User: How does a binder grip a site made mostly of loops, where acidic side chains lie among prolines and aromatic rings? The target is YbhB and YbcL, possibly a single domain of it, and the binder is a nanobody.

Target sequence: MAEPVPAWLAEALPQAGPEHGRLTVARLGGPDLVGRSGFTLRSAAFSDGDALDPSFTAGEEDAVAPPLEWTAPPAGAMELVLVVEDPHAPGAEPFCHWLVWGLAAQKGQLLEGEVPPRVGKNAFGNSEWLLPDPPQGSDPHDYVFQLFALDLPLVQMPGATREELVAAMKDHVVGVALLTGTFARSDEDFEDWDEGDEG

Starting nanobody: QVQLVESGGGLVQPGGSLRLSCAASGSVSYIIRAGWYRQAPGEQRESVASMYQLGVTRYADSVKGRFTISRDNAKNTVALQMNSLKPEDTAVYYCHARIKASGKVRDYWGQGTQVTVSS

Modelled complex:
């Protein structure tokens, strides 16, 4: 069910359209939660609103998840959860690229390609960073990194679904940090496929 | 070692249907994107249908409305439902996929499956 983007979310994103109302943060966040107590999320590899390097996408052979770092969450936080979504997917639900929990509620980081403590099912049902691969020729897609600070630890085992985590997080979010990367295929990857004789 | 294996080709009368399947075997994490191509004798290989990450599809004009590409992520398979087949659809059909396997992203081609539409 698509909902309009809340004003507080539109102000917190580098760009926002109607699709951004589908993000998990639109359901679990609120006007006083984003950036609470200076809780912020950044990457050494891209700035908020900027393009993801192809090394984090399906465009490169050795692609891995991008690095992330965050400041201390609000007092009372016991666990951090990361949800990464592309809101531009057709239909009512955003496309889940990464679902991570078990992160300690403190200043921290995930190094480039680091295996997180617990990983849940992405939109393809795999428990890993789902490499961005938007249709060739499309406008850039947003990949919205949503780091939630919770006032309880989660008990879900690795391989849990986004909806299972969202249900467990409801009413327990005490802070949110957001970071947006973008990606569009600007190379002519279609021509590379047409030359498929090169194994 | 990853391989793409096509199945489902054969001989069919005009107006008939066939369903092609392409299965990725080996230690596959997932299929990133996939497509079907075809090549008739003496002609260049042409794109027939493509499926991208978000379920976005693209079709050659000659097959729109008749062919449907789909995927099954649990089985690492991609399918092409071909309805209302015409003699000009006769070709060897190839599956092509970009696949993540063993931490690597690579492109693969199947060996091809013959589709013949004739009365």
């Amino acid at each position: 069910m698509a909902e309009p983007v809340p004003a507080w979310l539109a102000e917190a994103l580098p760009q926002a359209g109607p699709e951004h109302g589908r993000l998990t943060v639109a359901r679990l966040g609120g006007p006083d939660l984003v950036g609470r107590s200076g809780f912020t999320l950044r990457s050494a590899a891209f700035s908020d609103g900027d393009a993801l390097d192809p090394s984090f996408t399906a465009g490169e052979e050795d692609a891995v998840a991008p690095p992330l770092e965050w400041t201390a969450p609000p007092a009372g936080a016991m666990e951090l959860v990361l949800v990464v979504e592309d809101p531009h997917a057709p239909g009512a639900e955003p496309f889940c690229h990464w679902l991570v929990w078990g992160l300690a509620a403190q200043k921290g980081q995930l190094l480039e390609g680091e295996v997180p403590p617990r990983v849940g099912k992405n939109a393809f049902g795999n428990s890993e960073w789902l490499l961005p691969d938007p249709p060739q020729g499309s406008d850039p897609h947003d990949y919205v990194f949503q780091l939630f600070a919770l006032d309880l630890p989660l008990v879900q085992m690795p391989g849990a679904t986004r909806e299972e985590l969202v249900a467990a997080m409801k009413d327990h979010v005490v802070g949110v940090a957001l970071l947006t990367g973008t990606f569009a295929r600007s190379d002519e990857d279609f021509e590379d496929w047409d030359e498929g004789d090169e194994g | 070692q990853v391989q793409l294996v096509e199945s489902g080709g054969g001989l069919v009368q005009p107006g008939g249907s066939l369903r092609l399947s392409c299965a990725a075997s080996g230690s596959v994490s997932y299929i990133i994107r996939a497509g079907w191509y075809r090549q008739a004798p003496g002609e260049q290989r042409e794109s027939v249908a493509s499926m991208y990450q978000l379920g976005v599809t693209r079709y050659a004009d000659s097959v729109k409305g008749r062919f449907t590409i789909s995927r099954d992520n649990a089985k690492n398979t991609v399918a092409l439902q071909m309805n209302s087949l015409k003699p000009e659809d006769t070709a060897v059909y190839y599956c092509h996929a970009r696949i993540k396997a063993s931490g690597k992203v690579r492109d693969y081609w199947g060996q091809g499956t013959q589709v013949t539409v004739s009365s």

Advisor: It has to cover nonpolar surface without stranding charged groups away from water or a partner. All structures and outcomes discussed here come from a structural model, so they are plausible predictions that no measurement has confirmed. Numbering runs sequentially along each chain, with no antibody scheme.

User: The starting design is the current lead. Its V56, in CDR2, rests against the target's P135. What does V56->R do?

Advisor: It is predicted to diminish binding sharply. The nanobody can no longer be placed reliably, so there are no new contacts to read. A long, charged side chain may fit poorly beside that proline.

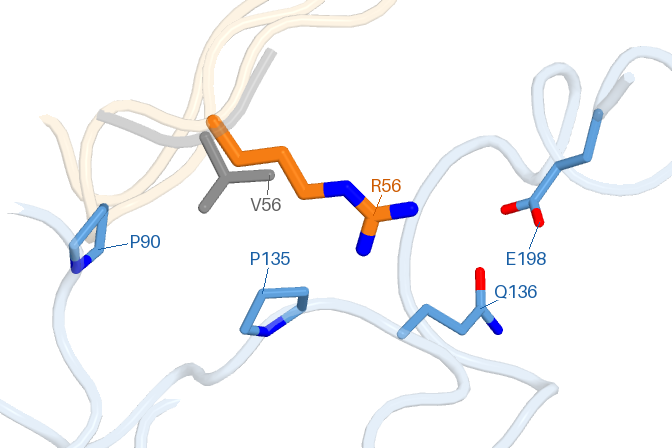
V56->R near the target's P90, P135 and Q136, with the old side chain gray, the new one orange and target residues blue. These views use one predicted model apiece and draw its polar contacts as dashes; some don't hold up in repeat predictions, and the text doesn't count them.

User: In CDR1, S29 makes a backbone hydrogen bond to the target's N126. How about S29->D?

Advisor: Computed binding goes far down, and no dependable pose emerges. In this setting, the added negative charge may be repelled by the target's nearby E128.

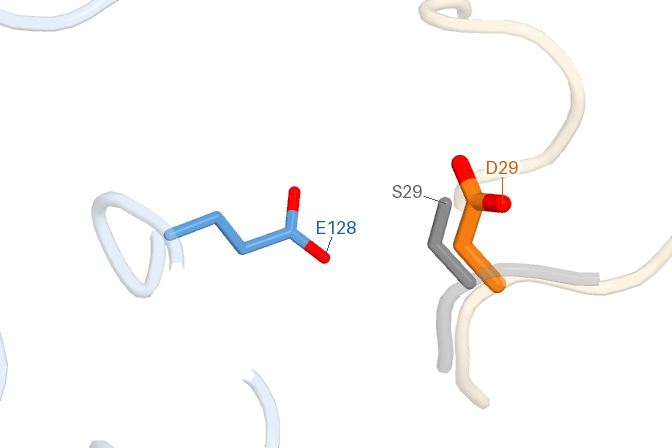
S29->D beside the target's E128.

User: What about A34->Q/R58->A? A34 in CDR1 has no lasting target contact, while R58 in CDR2 lies against the target's Q136 and hydrogen-bonds to its backbone.

Advisor: This design is expected to be a much weaker binder, and its placement is uncertain. Glutamine could crowd the nanobody's own fold, or the Q136 contact could be missed, but the two effects cannot be separated.

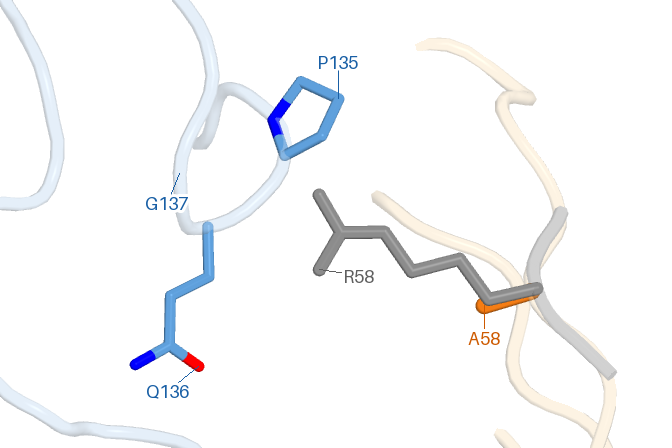
R58->A overlaid on the earlier pose, near the target's P135, Q136 and G137.

User: S102 in CDR3 has no consistent contact with the target. What comes of S102->L?

Advisor: It is predicted to boost binding, and this design becomes the current lead. Leucine also stays clear of the target. The binder's Q53 gains contact with the target's L130, but the contacts offer no clear explanation.

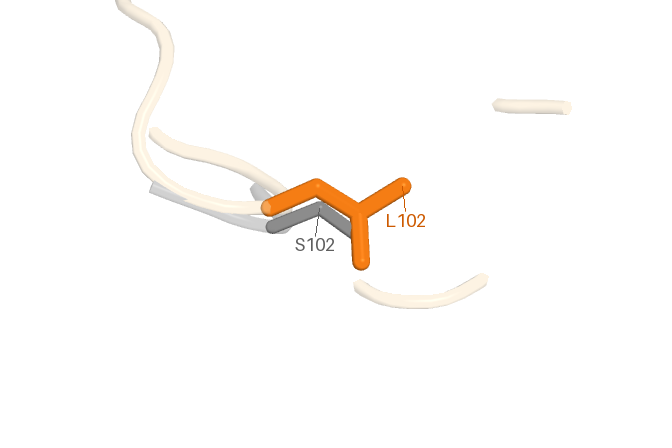
S102->L, with no target residue near enough to draw.

User: Y30 in CDR1 sits against the target's F124, N126, E128 and L130, and hydrogen-bonds to the backbone of L131. How does Y30->R fare?

Advisor: The change is predicted to be very harmful, leaving no trustworthy pose. Arginine could in principle pair with E128, but it probably cannot replace an aromatic ring nestled against phenylalanine and leucine.

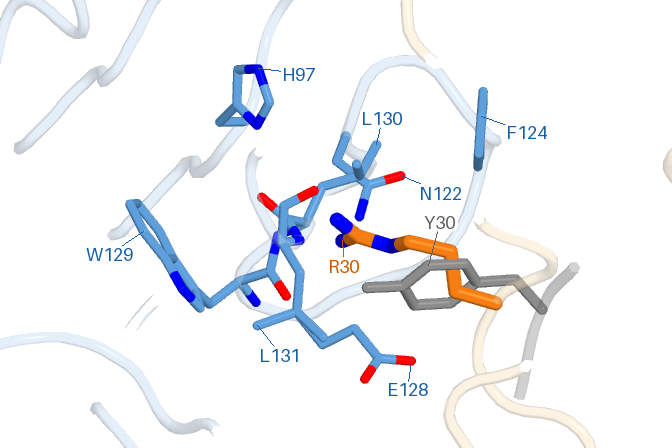
Y30->R overlaid on the earlier pose, among the target's F124, E128, L130 and L131.

User: Consider L54->Y/R58->Y in CDR2. L54 touches the target's A89 and F95, and R58 has no regular partner in the current lead.

Advisor: Computed binding goes up, and both changes join the current lead. Y54 contacts the target's A89, P90, F95, P135 and H141, and hydrogen-bonds to D86 and H141, while Y58 finds no partner. The pose shifts, and the binder's R33 loses a salt bridge to the target's D189. Better filling of the pocket around position 54 is the likely benefit, though this pair does not isolate it.

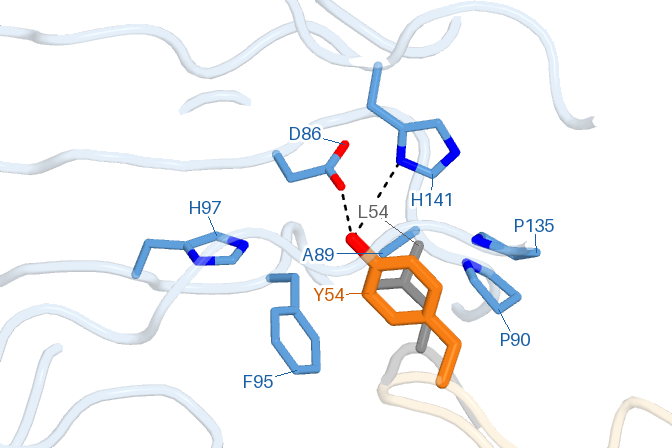
L54->Y among the target's D86, A89, P90, F95, P135 and H141.

User: And Y54->L/V105->A? Y54 has the contacts just described, and V105 in CDR3 touches the target's E61, their backbones sharing a hydrogen bond.

Advisor: A much weaker binder is expected. A105 keeps both interactions with E61, whereas L54 reaches only A89 and F95, and the binder's I32 loses the target's A58. An emptier pocket is a plausible cause, although trimming valine may contribute.

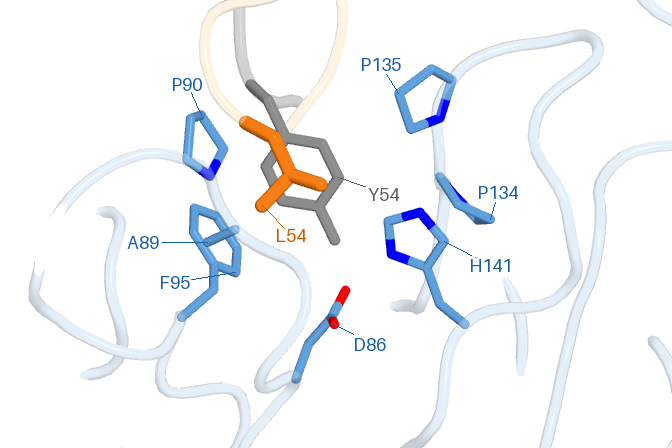
Y54->L near the target's D86, A89, F95 and H141.

User: Y52 in CDR2 only grazes the target's P135 and R185. What happens with Y52->D?

Advisor: This is predicted to be helpful, so the current lead takes on D52. Aspartate merely brushes P135, and a few contacts elsewhere disappear, including that of the binder's Y30 with the target's N126. The contacts do not account for the gain, though a negative charge might ease repulsion between the binder's R33 and the target's R185.

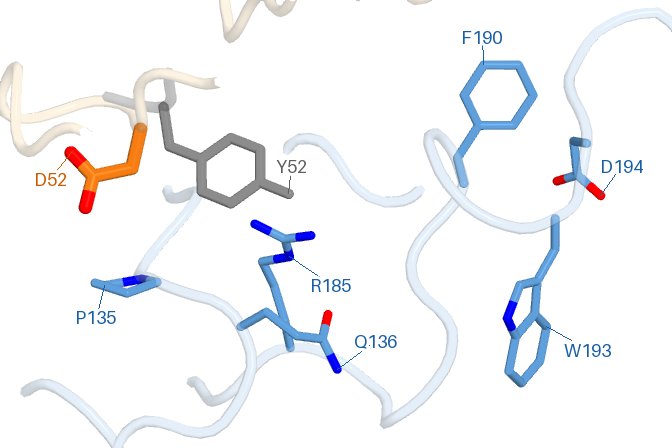
Y52->D with the target's P135, Q136, R185 and F190.

User: K104 in CDR3 leans on the target's E61 and forms a salt bridge with D62. What does K104->R bring?

Advisor: Computed binding stays about level, and the current lead keeps lysine. Arginine bridges to both E61 and D62, but one positive charge seems to serve this acidic loop equally well in either form.

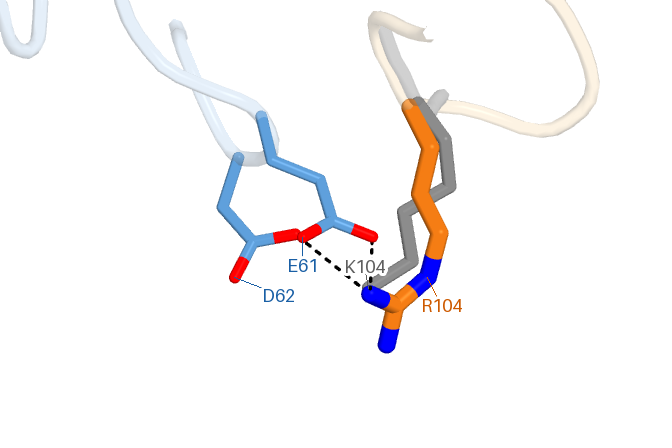
K104->R beside the target's E61 and D62.

User: D107, also in CDR3, lies against the target's F190. What about D107->N?

Advisor: It is predicted to be harmless, without a gain, and is not kept. Asparagine trades the F190 contact for a hydrogen bond to the backbone of the target's D192, suggesting that the charge here is dispensable.

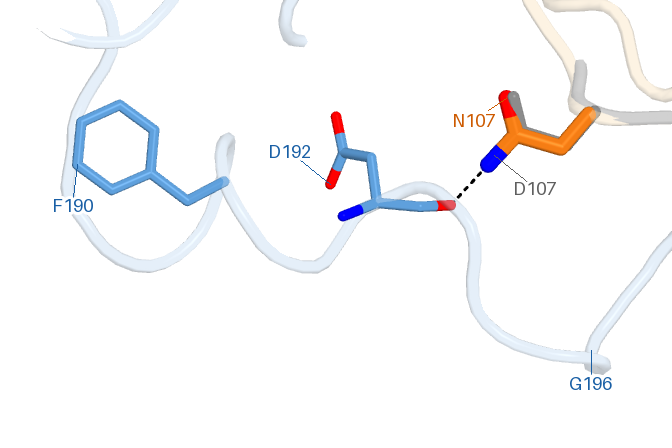
D107->N near the target's F190, D192 and G196.

User: D52->Y/Y54->D swaps two CDR2 residues. D52 skims the target's P135, while Y54 occupies the pocket and bonds to D86 and H141. What is the result?

Advisor: The swap is predicted to diminish binding greatly. Y52 contacts the target's P135 and Q136. D54 retains A89, P90 and P135 but loses F95 and both hydrogen bonds. A short carboxylate probably suits this largely nonpolar pocket poorly, especially near D86, and the swap also undoes the favorable change at 52.

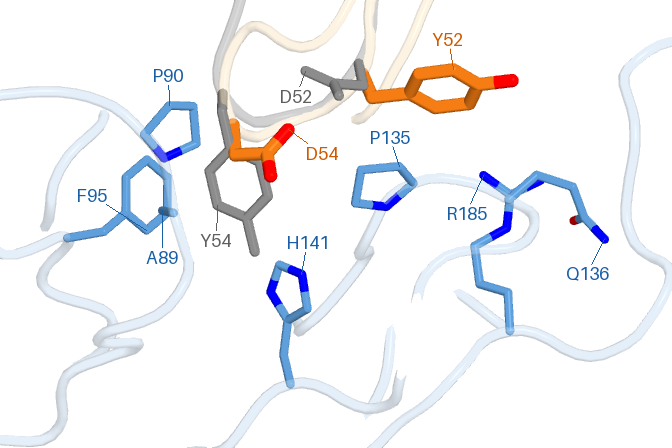
D52->Y/Y54->D among the target's A89, P90, F95, P135 and Q136.

User: Between them, Q53 touches the target's F95, F124 and D133, and hydrogen-bonds to the backbones of L131 and D133. How does Q53->H do?

Advisor: It is expected to bind about as well, and glutamine stays. Histidine keeps F95 and D133 but neither hydrogen bond. Those bonds may add little net benefit, since forming them means giving up bonds to water.

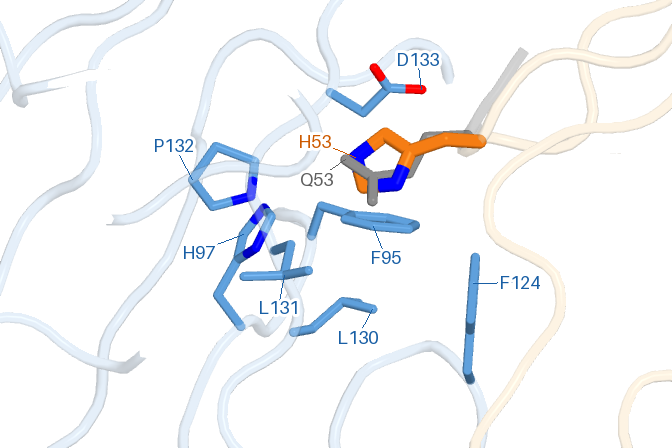
Q53->H near the target's F95, F124, L131 and D133.

User: Take Y54->M/Y58->W. Y54 has its pocket contacts and two hydrogen bonds, and the binder's Y58 just reaches the target's P135.

Advisor: Computed binding hardly moves, so the current lead stands. M54 contacts the target's D86, A89, P90, F95 and H141 without hydrogen bonding, and W58 has no stable contact. Unless tryptophan compensates indirectly, reaching across the pocket seems to matter more than the hydroxyl. Methionine and tyrosine both extend to D86 and H141, while leucine and aspartate fall short.

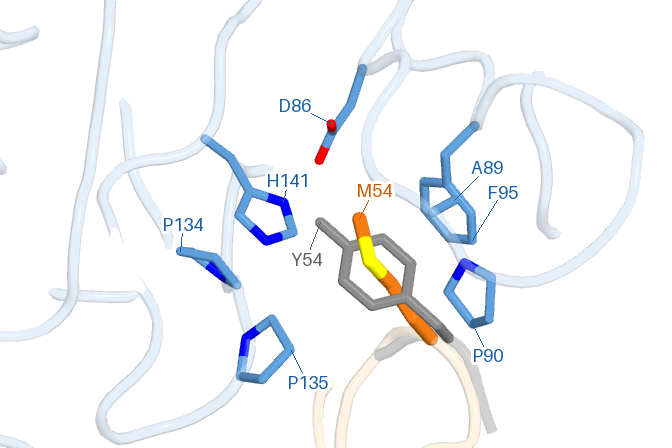
Y54->M among the target's D86, A89, P90, F95 and H141.

User: R106 in CDR3 rests on the target's E61 and forms a salt bridge with it. What does R106->H do?

Advisor: The change is predicted to be harmless, though it is not adopted. Histidine still lies against E61 and now hydrogen-bonds to it, which apparently makes up for the salt bridge.

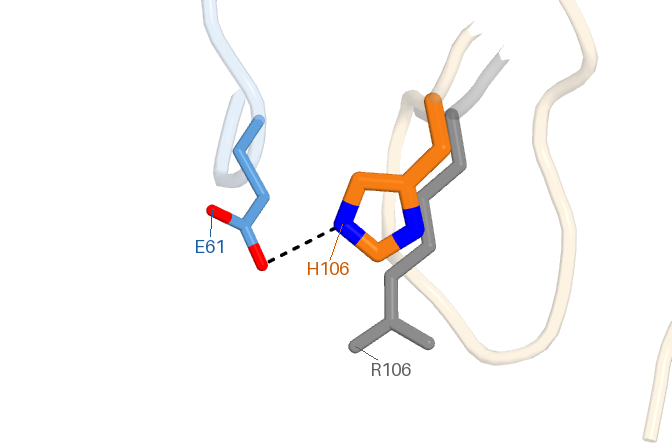
R106->H beside the target's E61.

User: How about Y54->D/K100->Y? Y54 spans its pocket, and K100 in CDR3 has a salt bridge to the target's E128.

Advisor: Computed binding goes down steeply, and the model settles on no reliable arrangement. That fits the earlier design with aspartate at 54, but losing the salt bridge could matter too, so neither change alone takes the blame.

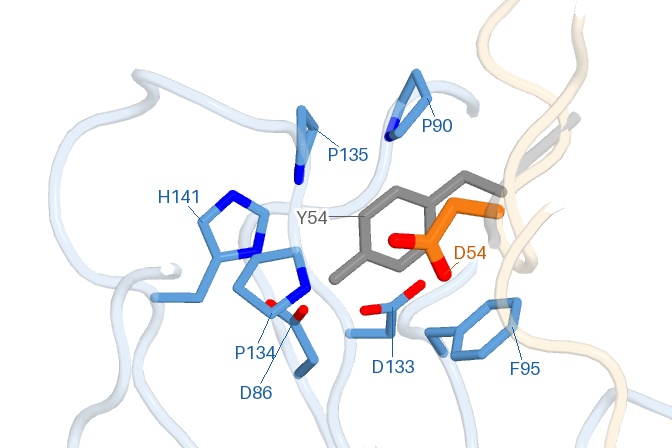
Y54->D overlaid on the earlier pose, near the target's D86, P90, F95 and H141.

User: In the current lead, S29 makes only glancing contact with the target's N126 and E128. What does S29->D do here?

Advisor: Predicted binding is essentially unchanged, and serine is retained. D29 sits near the like charge of E128, yet the large penalty predicted in the starting design is absent, so repulsion alone cannot explain both results. Perhaps the revised interface depends less on this edge of CDR1.

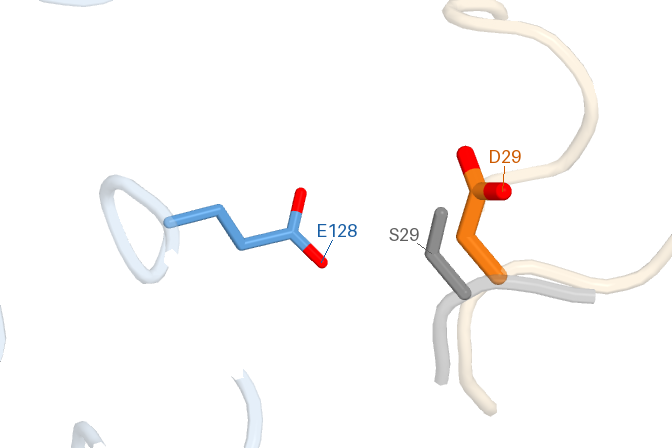
S29->D next to the target's E128.

User: R33 in CDR1 forms a salt bridge with the target's D133 while lying against the positively charged R185. What follows from R33->K?

Advisor: The design is expected to be a weaker binder, so arginine stays. Lysine keeps the salt bridge and remains near R185, but rests on the target's W193 instead, and several contacts elsewhere rearrange. Arginine's flat guanidinium group may stack against R185 in a way that lysine cannot.

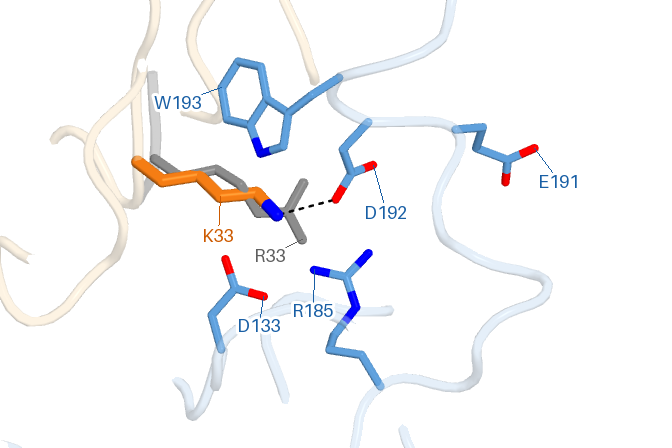
R33->K near the target's D133, R185 and W193.

User: Which design comes out best overall?

Advisor: The one carrying Y52->D/L54->Y/R58->Y/S102->L. It is expected to be a much stronger binder than the start, although confidence in its modelled interface is only moderate.

Final nanobody: QVQLVESGGGLVQPGGSLRLSCAASGSVSYIIRAGWYRQAPGEQRESVASMDQYGVTYYADSVKGRFTISRDNAKNTVALQMNSLKPEDTAVYYCHARIKALGKVRDYWGQGTQVTVSS

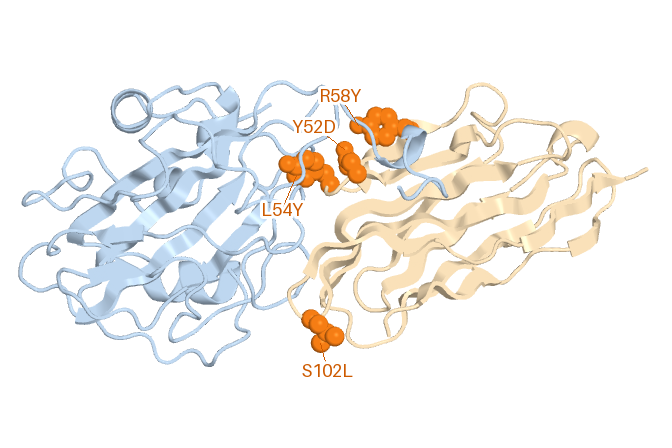
The whole final complex, with the target pale blue, the binder pale orange and the side chains that differ from the start as orange spheres.

User: So what does this target want from a binder?

Advisor: The predictions favor a long, uncharged side chain at binder position 54, tyrosine or methionine, that reaches past the target's A89 and F95 to D86 and H141. In CDR1 they favor tyrosine at 30, against the target's F124 and L130, and arginine over lysine at 33, beside D133. They also prefer aspartate to tyrosine at 52 and leucine to serine at 102, for reasons the contacts leave open.

Binder positions 104 to 106 meet the target's acidic E61 and D62 with more latitude: either lysine or arginine serves at 104, and arginine or histidine at 106. Positions 53 and 107 also accept polar substitutes.

The predictions argue against arginine at 30 or 56 and, from paired changes only, against aspartate or leucine at 54. Aspartate at 29 offers no predicted gain and, depending on the rest of the binder, can be costly.